The target was an RNA polymerase sigma factor.

Target sequence: MITPLESEHQKVLLRNWARGNRESGEELLRQMLPGIYGLCYRILGRDADAQDAAQETFARMCAEIRKGTEIRDVRKWAATVAMNRSIDMKRVRGREVELEPELAPAAETADPLDRIDGENLRKWMEKLPERYRVVLHHHFYMDMKPQEIAEVMKLEAGTARVLLHRAIAALRKAAGQEKGTTEP

Starting nanobody, numbered sequentially along its chain: QVQLVETGGGLVQAGGSLRLSCAASGSISSIDLMGWFRQAPGKEREFVATIELDDDHTYYADSVKGRFTISRDNGKNMVYLQMHSLKPEDTAIYYCAAAGGGFLLLGGYSDYWGQGTQVTVSS

Modelled complex:
């Protein structure tokens, strides 16, 4: 998940990269990779396909930086490109592919019902419809507000807000069905 | 293996109304989302409206809010688009779309599409 401090650091890395600092670009892409890969995986459901879509997203970003293109918001730009590429790949592939379980270590939290950690979130999201997985990914892993989600998903802000609320409710239902409510 | 057939398109004057229907058949039990997209000549297909089949929640593009209403009968086999206050800009081929678990993103993603019905709005 991206925090506000990480987002500000990513803006600095992007600026330095645009000025010619290749190390800043490499670090920025390394920081963005889990979020972009995860987004592609929410759509494609296969590790190899998600890696390919993420790699193409970053190759396009590198090409734009070399051209001198100004990227105002690297999170939104990369999410838009990754999502478009993933959708295109899914159309070519067809509908016969089942989601593979995401290969991530299990994580334990002191109180998983009071907060959603990365491992539990991934497991519960796998049970949800694609539209909910994608909007939740933008919110939790890309640190996007509903207005930013609307821009990336080509929805109106009101629609994105409703979709996010419904997705969170579905996620809590999935978590509650698996673990139940516990007292402090 | 779902088939979608649209009906109800035609020629109408600006300010007029049309009601589009979409009949779904085949293996429809897995479908949980249905909706309408449209494509004008020389443009990309764009989102119009969707309805979630488990609780009838609806989503609309801004360009049609307040003018169009998506609805369905008591099953998963009929979805309607009631269009009022039609404008020349609404001229397009209207496609029914359906998905099980997928979301109709970027105007082009869906598990199933109909062949489309032409709506033409004259000034």
């Amino acid at each position: 998940m991206i925090t506000p401090l990480e987002s500000e650091h990513q803006k600095v890395l992007l600026r330095n990269w645009a000025r010619g600092n290749r190390e800043s670009g490499e670090e920025l892409l390394r920081q963005m990779l889990p979020g972009i890969y995860g987004l592609c995986y929410r759509i494609l459901g296969r590790d190899a396909d998600a890696q390919d879509a993420a790699q193409e997203t970053f190759a396009r970003m590198c090409a734009e930086i070399r051209k001198g293109t100004e990227i105002r918001d690297v999170r939104k730009w990369a999410a838009t490109v990754a999502m478009n590429r993933s959708i295109d790949m899914k159309r070519v592939r067809g509908r016969e592919v089942e989601l593979e379980p995401e290969l991530a270590p299990a994580a334990e939290t002191a109180d998983p019902l009071d907060r959603i950690d990365g491992e539990n979130l991934r497991k519960w999201m796998e049970k949800l419809p694609e539209r909910y997985r994608v909007v939740l990914h933008h919110h939790f892993y890309m640190d996007m507000k509903p207005q930013e989600i609307a821009e990336v998903m080509k929805l109106e802000a009101g629609t994105a807000r409703v979709l996010l609320h419904r997705a969170i409710a579905a996620l809590r239902k999935a978590a509650g069905q698996e673990k139940g409510t516990t007292e402090p | 293996q779902v088939q979608l057939v649209e009906t109800g398109g035609g020629l109408v004057q600006a300010g007029g109304s049309l009601r589009l229907s979409c009949a779904a058949s085949g293996s429809i039990s897995s479908i949980d989302l249905m909706g309408w997209f449209r494509q004008a000549p020389g443009k990309e297909r764009e989102f119009v409206a969707t309805i979630e089949l488990d609780d009838d929640h609806t989503y609309y593009a801004d360009s049609v809010k307040g003018r169009f209403t998506i609805s369905r009968d008591n099953g998963k086999n009929m979805v309607y688009l009631q269009m009022h206050s039609l404008k020349p800009e609404d001229t397009a081929i209207y496609y029914c779309a359906a998905a099980g678990g997928g979301f109709l993103l970027l105007g082009g993603y869906s598990d199933y599409w109909g062949q489309g019905t032409q709506v033409t709005v004259s000034s």

All structures and binding outcomes were computed predictions, not measurements.

With alanine in place of Gly101 in CDR3, the binder was predicted to bind far less avidly than the starting design. The glycine had formed a backbone hydrogen bond with the backbone of target Glu130. The mutant could not be placed reliably, but the loop may have needed a shape or a close approach that only glycine allowed.

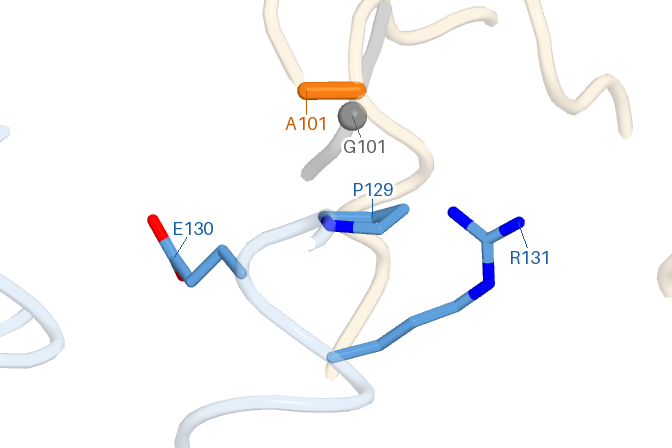
Alanine (orange) in place of Gly101 (gray), laid onto the earlier pose beside target Pro129, Glu130 and Arg131 (blue). The close-ups each come from a single predicted structure, whose polar contacts are dashed; the discussion ignores those that don't recur across predictions.

Carrying isoleucine in place of Phe103 and glycine in place of Leu106, the nanobody was expected to be a far weaker binder than the starting design. In CDR3, Phe103 had rested against target Arg131 and Met153, and Leu106 against target Ile87. Loss of hydrophobic surface was a plausible cause, although no dependable binding mode emerged and neither substitution could be blamed alone.

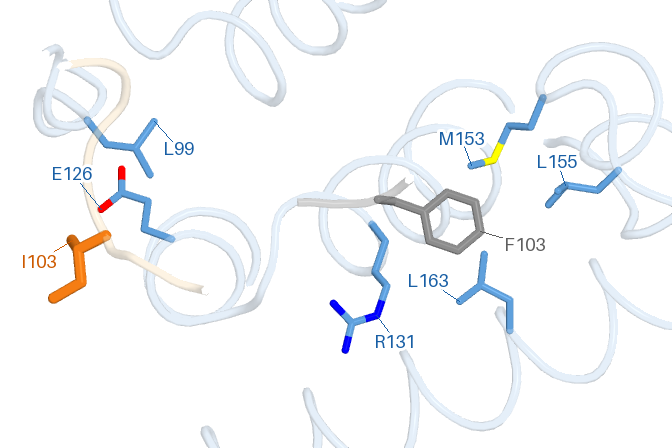
Isoleucine in place of Phe103, laid onto the earlier pose near target Arg131, Met153 and Leu155.

Glutamate in place of Asp55 in CDR2, with phenylalanine in place of Leu105 in CDR3, yielded a binder modelled to grip far more firmly than the starting design. Binder residues 55 and 52 both lost salt bridges to target Arg166, while binder Asp54 gained one to target Arg131 and the backbone of binder Thr58 hydrogen-bonded to Arg166. Glu55 only grazed the target, and position 105 had no stable contact before or after, so the benefit probably came from rearranged neighbours. Both substitutions were kept in what became the best design so far.

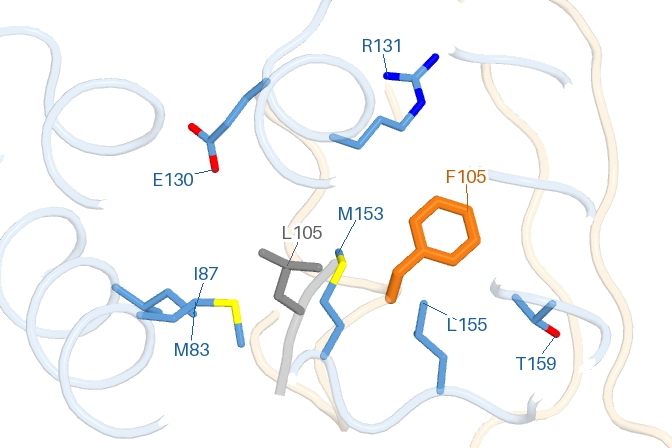
Phenylalanine in place of Leu105, with target Arg131, Met153, Leu155 and Thr159.

In the mutant with histidine in place of Tyr59 and isoleucine in place of Phe105, predicted recognition of the target was far poorer than in the best design so far. Tyr59, in CDR2, had by then lain against target Val162, Leu163 and Arg166 and hydrogen-bonded to that arginine, whereas Phe105 had no lasting partner. This cast suspicion on the histidine, though the mutant gave no reliable complex to inspect.

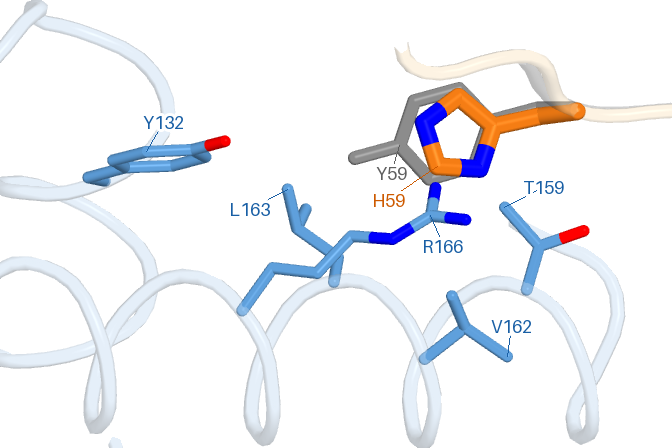
Histidine in place of Tyr59, laid onto the earlier pose beside target Val162, Leu163 and Arg166.

Tyrosine in place of both His57 and Leu106 was computed to be a roughly affinity-neutral change and was not kept. In CDR2, position 57 stayed against target Arg166 but lost its hydrogen bond to target Tyr132. In CDR3, position 106 went from brushing target Leu155 to resting on target Met153. A loss in one loop may have cancelled a gain in the other.

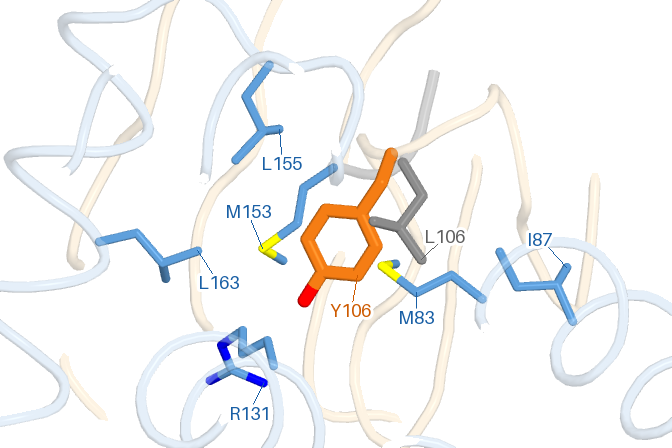
Tyrosine in place of Leu106, with target Met83, Ile87, Met153 and Leu155.

Where phenylalanine stood in place of Tyr59, predicted affinity fell far below that of the best design so far. The ring still met target Val162, Leu163 and Arg166, but the hydrogen bond to Arg166 was gone. The binder also shifted, and its Asp54 lost the salt bridge to target Arg131. Since only a hydroxyl had been removed, that group appeared to help hold CDR2 in register.

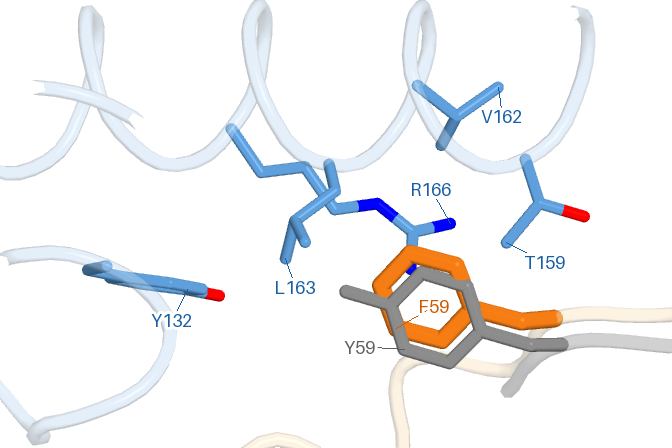
Phenylalanine in place of Tyr59, with target Val162, Leu163 and Arg166.

With phenylalanine in place of Glu55 and histidine in place of Tyr59, the binder was expected to bind far less avidly than the best design so far. Glu55 had only skimmed target Arg131 and Tyr132, while Tyr59 had supplied both packing and a hydrogen bond. The mutant's placement was uncertain, and although losing the tyrosine could have explained the result, harm from the new phenylalanine was not excluded.

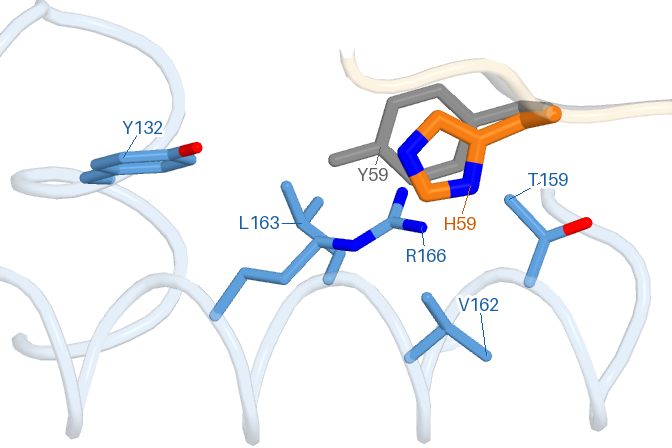
Histidine in place of Tyr59, overlaid on the earlier pose with target Tyr132, Leu163 and Arg166.

Carrying tyrosine in place of Gly101, the nanobody was predicted to be a far weaker binder than the best design so far. The glycine had been in only light contact with target Glu130 and Arg131, yet no trustworthy complex was found without it. As both a small and a large side chain had fared badly, the position seemed to depend on glycine's compactness or backbone freedom.

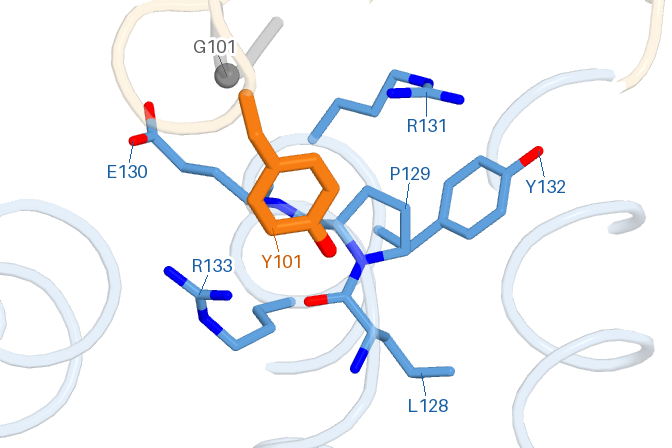
Tyrosine in place of Gly101, laid onto the earlier pose near target Pro129, Glu130 and Arg131.

Isoleucine in place of Thr58 in CDR2 yielded a binder modelled to grip about as firmly as the best design so far. The hydrogen bond to target Arg166 came from the backbone and survived, which probably explained the tolerance. Binder Asp54 lost its salt bridge to target Arg131 at no evident cost. The substitution was not retained.

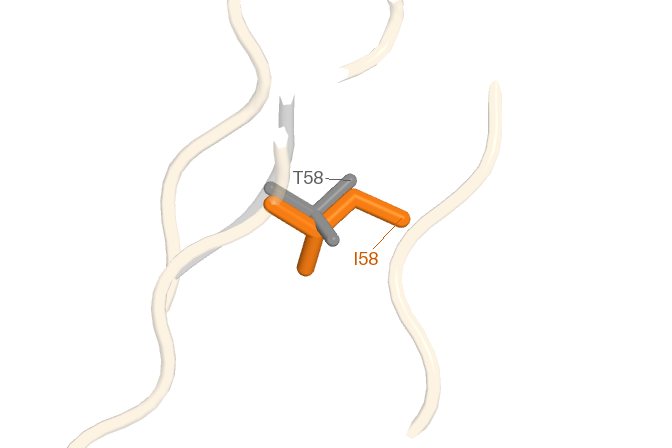
Isoleucine in place of Thr58, with no target residue close enough to be drawn.

In the mutant with only tyrosine in place of Leu106, computed recognition of the target improved over the best design so far. The leucine had scarcely reached target Leu155, whereas the tyrosine settled against target Met83, Ile87 and Met153. A broad aromatic ring likely suited these pliable, nonpolar side chains. This mutant became the best design so far, and it suggested that tyrosine at binder position 57 had earlier offset the gain.

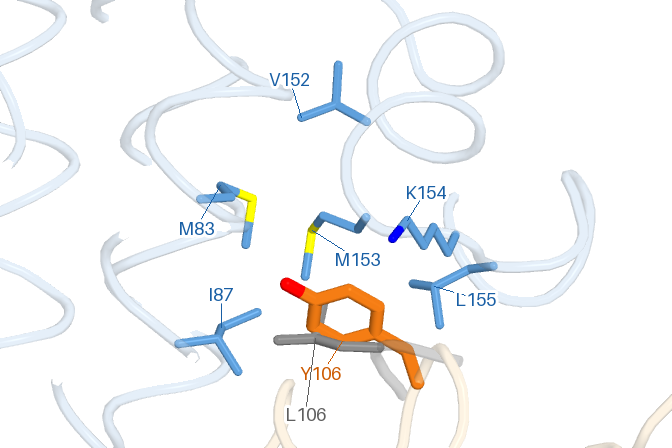
Tyrosine in place of Leu106, beside target Met83, Ile87 and Met153.

Isoleucine in place of the new Tyr106 was predicted to be an affinity-reducing change. It touched the same target residues, Met83, Ile87 and Met153, so the contacts alone did not explain the drop. Perhaps the short, branched side chain covered the patch less fully than the ring.

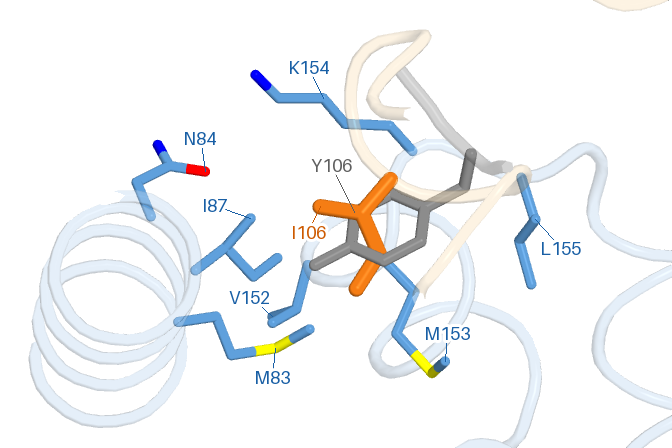
Isoleucine in place of Tyr106, beside target Met83, Ile87 and Met153.

Where aspartate stood in place of Leu104 in CDR3, modelled affinity dropped far below that of the best design so far. The leucine had made no persistent contact, and the aspartate merely grazed target Ile87. However, the binder moved: its Tyr106 left target Met83 and Ile87 for target Arg131, and its Asp54 lost the salt bridge to that arginine. Leu104 may have supported the loop's shape in a way that a small charged residue could not.

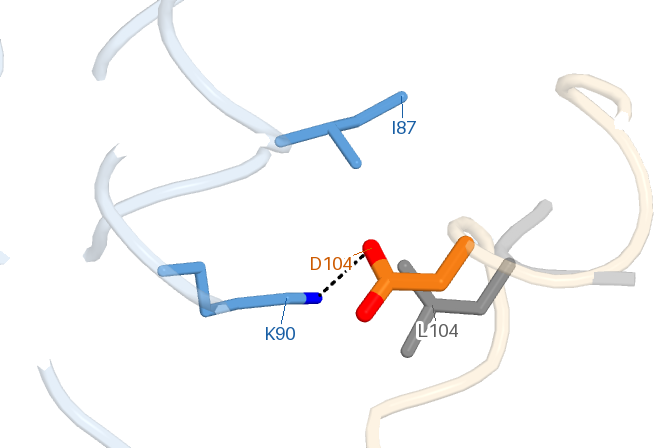
Aspartate in place of Leu104, with target Ile87 and Lys90.

With tyrosine in place of His57 and glycine in place of Phe103, the binder was predicted to bind more avidly, and it became the best design so far. Position 57 again kept its contact with target Arg166 and lost its hydrogen bond to target Tyr132. Position 103 gave up only glancing contacts with target Ile87, Lys90 and Glu130. The backbone of binder Gly102 gained a hydrogen bond to Glu130, while binder Asp32 lost its salt bridge to target Arg131. Removing the bulky ring may have let CDR3 settle closer, but the glycine was never tested alone.

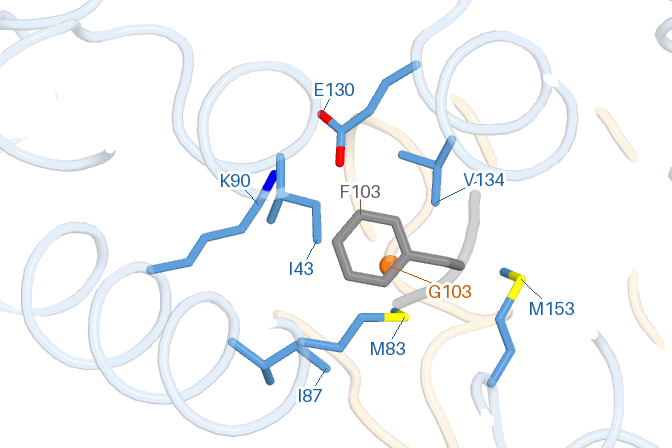
Glycine in place of Phe103, with target Ile87, Lys90 and Glu130.

Carrying arginine in place of Tyr57 and alanine in place of Tyr59, the nanobody was computed to be a far weaker binder than the best design so far. Arg57 still lay against target Arg166 but brought like charges together. Ala59 lost the tyrosine's hydrogen bond and its packing against target Thr159, Val162, Leu163 and Arg166. Either defect could have been costly, and regained salt bridges from binder Asp32 and Glu52 did not compensate.

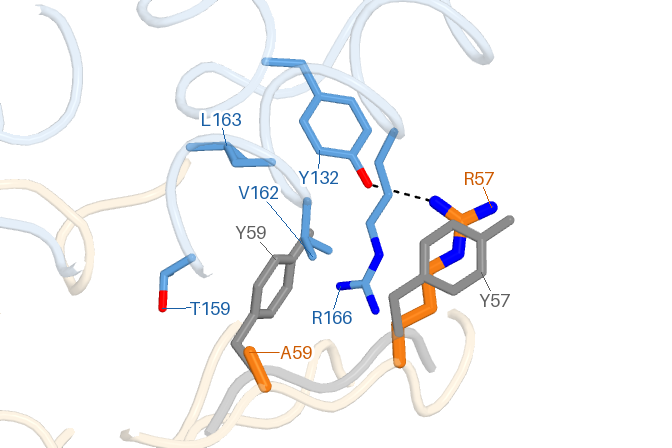
Alanine in place of Tyr59 and arginine in place of Tyr57, with target Val162, Leu163 and Arg166.

Glycine in place of Tyr106 yielded a binder expected to grip far less firmly than the best design so far. The tyrosine had by then nestled among target Ile43, Met83, Ile87, Val134 and Met153 and hydrogen-bonded to target Glu130. Glycine only brushed target Met153, Lys154 and Leu155, the binder shifted, and its Gly102 lost the bond to Glu130. The ring appeared to have anchored CDR3.

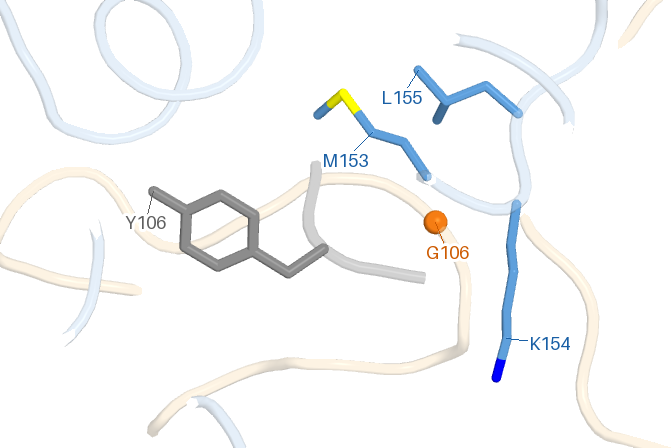
Glycine in place of Tyr106, with the old binder laid onto the new pose near target Met153, Lys154 and Leu155.

In the mutant with asparagine in place of Asp54 and glutamine in place of Tyr57, predicted recognition was poorer than in the best design so far. The neutral Asn54 lost the salt bridge to target Arg131, although binder Asp32 and Glu55 paired with that arginine instead. Gln57 stayed against target Arg166, but binder Thr58 and Tyr59 lost their hydrogen bonds to it. That loosening may have mattered as much as the missing charge, and the two substitutions could not be separated.

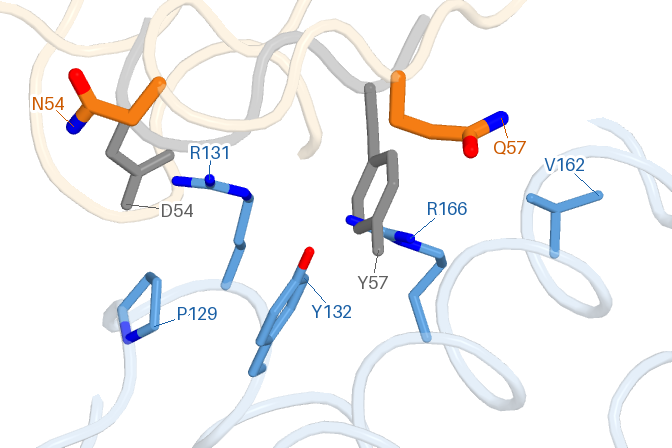
Glutamine in place of Tyr57 and asparagine in place of Asp54, with target Arg131, Tyr132 and Arg166.

Leucine in place of Phe105 with aspartate in place of Tyr109, both in CDR3, was modelled as a strongly affinity-reducing change from the best design so far. Phe105 had come to lie against target Arg131, Leu155, Thr159 and Leu163, and leucine retained only Arg131 and Leu163. Position 109 stayed against target Arg91 and gained a salt bridge to it, but lost target Ile87. Binder Asp32 and Asp111 also gained salt bridges, while binder Gly102 lost its hydrogen bond. The added charge pairs apparently could not replace the close fit.

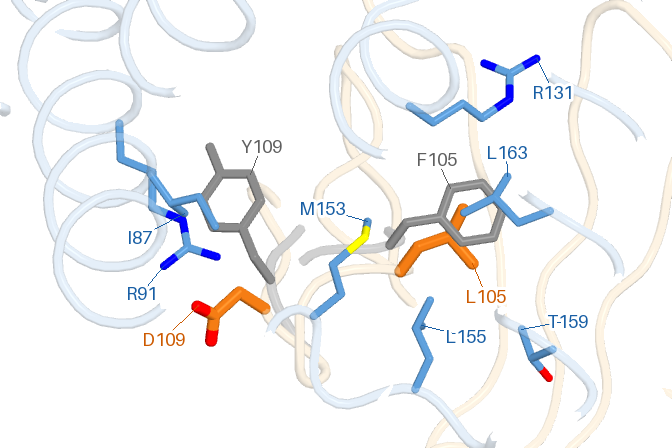
Leucine in place of Phe105 and aspartate in place of Tyr109, with target Ile87, Arg91, Leu155 and Thr159.

The best design overall carried glutamate in place of Asp55, tyrosine in place of His57, glycine in place of Phe103, phenylalanine in place of Leu105 and tyrosine in place of Leu106. It was predicted to bind far better than the starting design, with a confidently modelled interface.

Final sequence: QVQLVETGGGLVQAGGSLRLSCAASGSISSIDLMGWFRQAPGKEREFVATIELDEDYTYYADSVKGRFTISRDNGKNMVYLQMHSLKPEDTAIYYCAAAGGGGLFYGGYSDYWGQGTQVTVSS

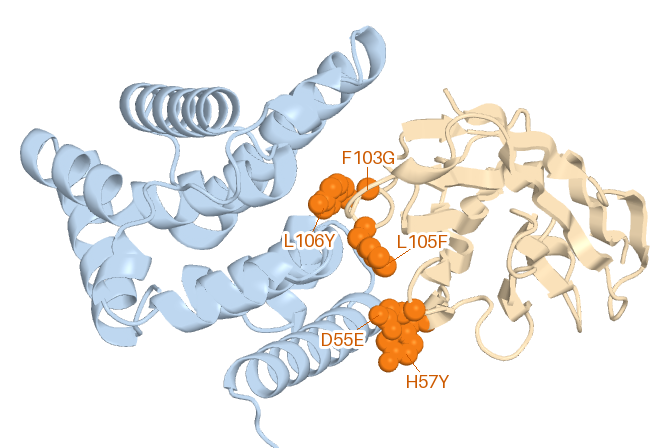
The whole final complex, with the target pale blue, the binder pale orange and the side chains that differ from the start as orange spheres.

The predictions favored a binder anchored by two tyrosines. At binder position 59, the ring covered target Thr159, Val162 and Leu163, and the hydroxyl that bonded to target Arg166 appeared essential. At position 106, tyrosine suited the hydrophobic patch around target Met83, Ile87 and Met153 better than leucine, isoleucine or glycine. Paired substitutions gave less direct support for aromatic residues at binder positions 105 and 109, glycine at 103, and an acid at 54, which joined binder Glu52 in holding target Arg131. Position 58 bound through its backbone and tolerated isoleucine.

The predictions disfavored adding a side chain at binder Gly101, putting aspartate at 104 and, less certainly, placing a positive charge at 57 beside target Arg166. They also weighed against trading aromatic packing for extra salt bridges, which repeatedly failed to make up the loss.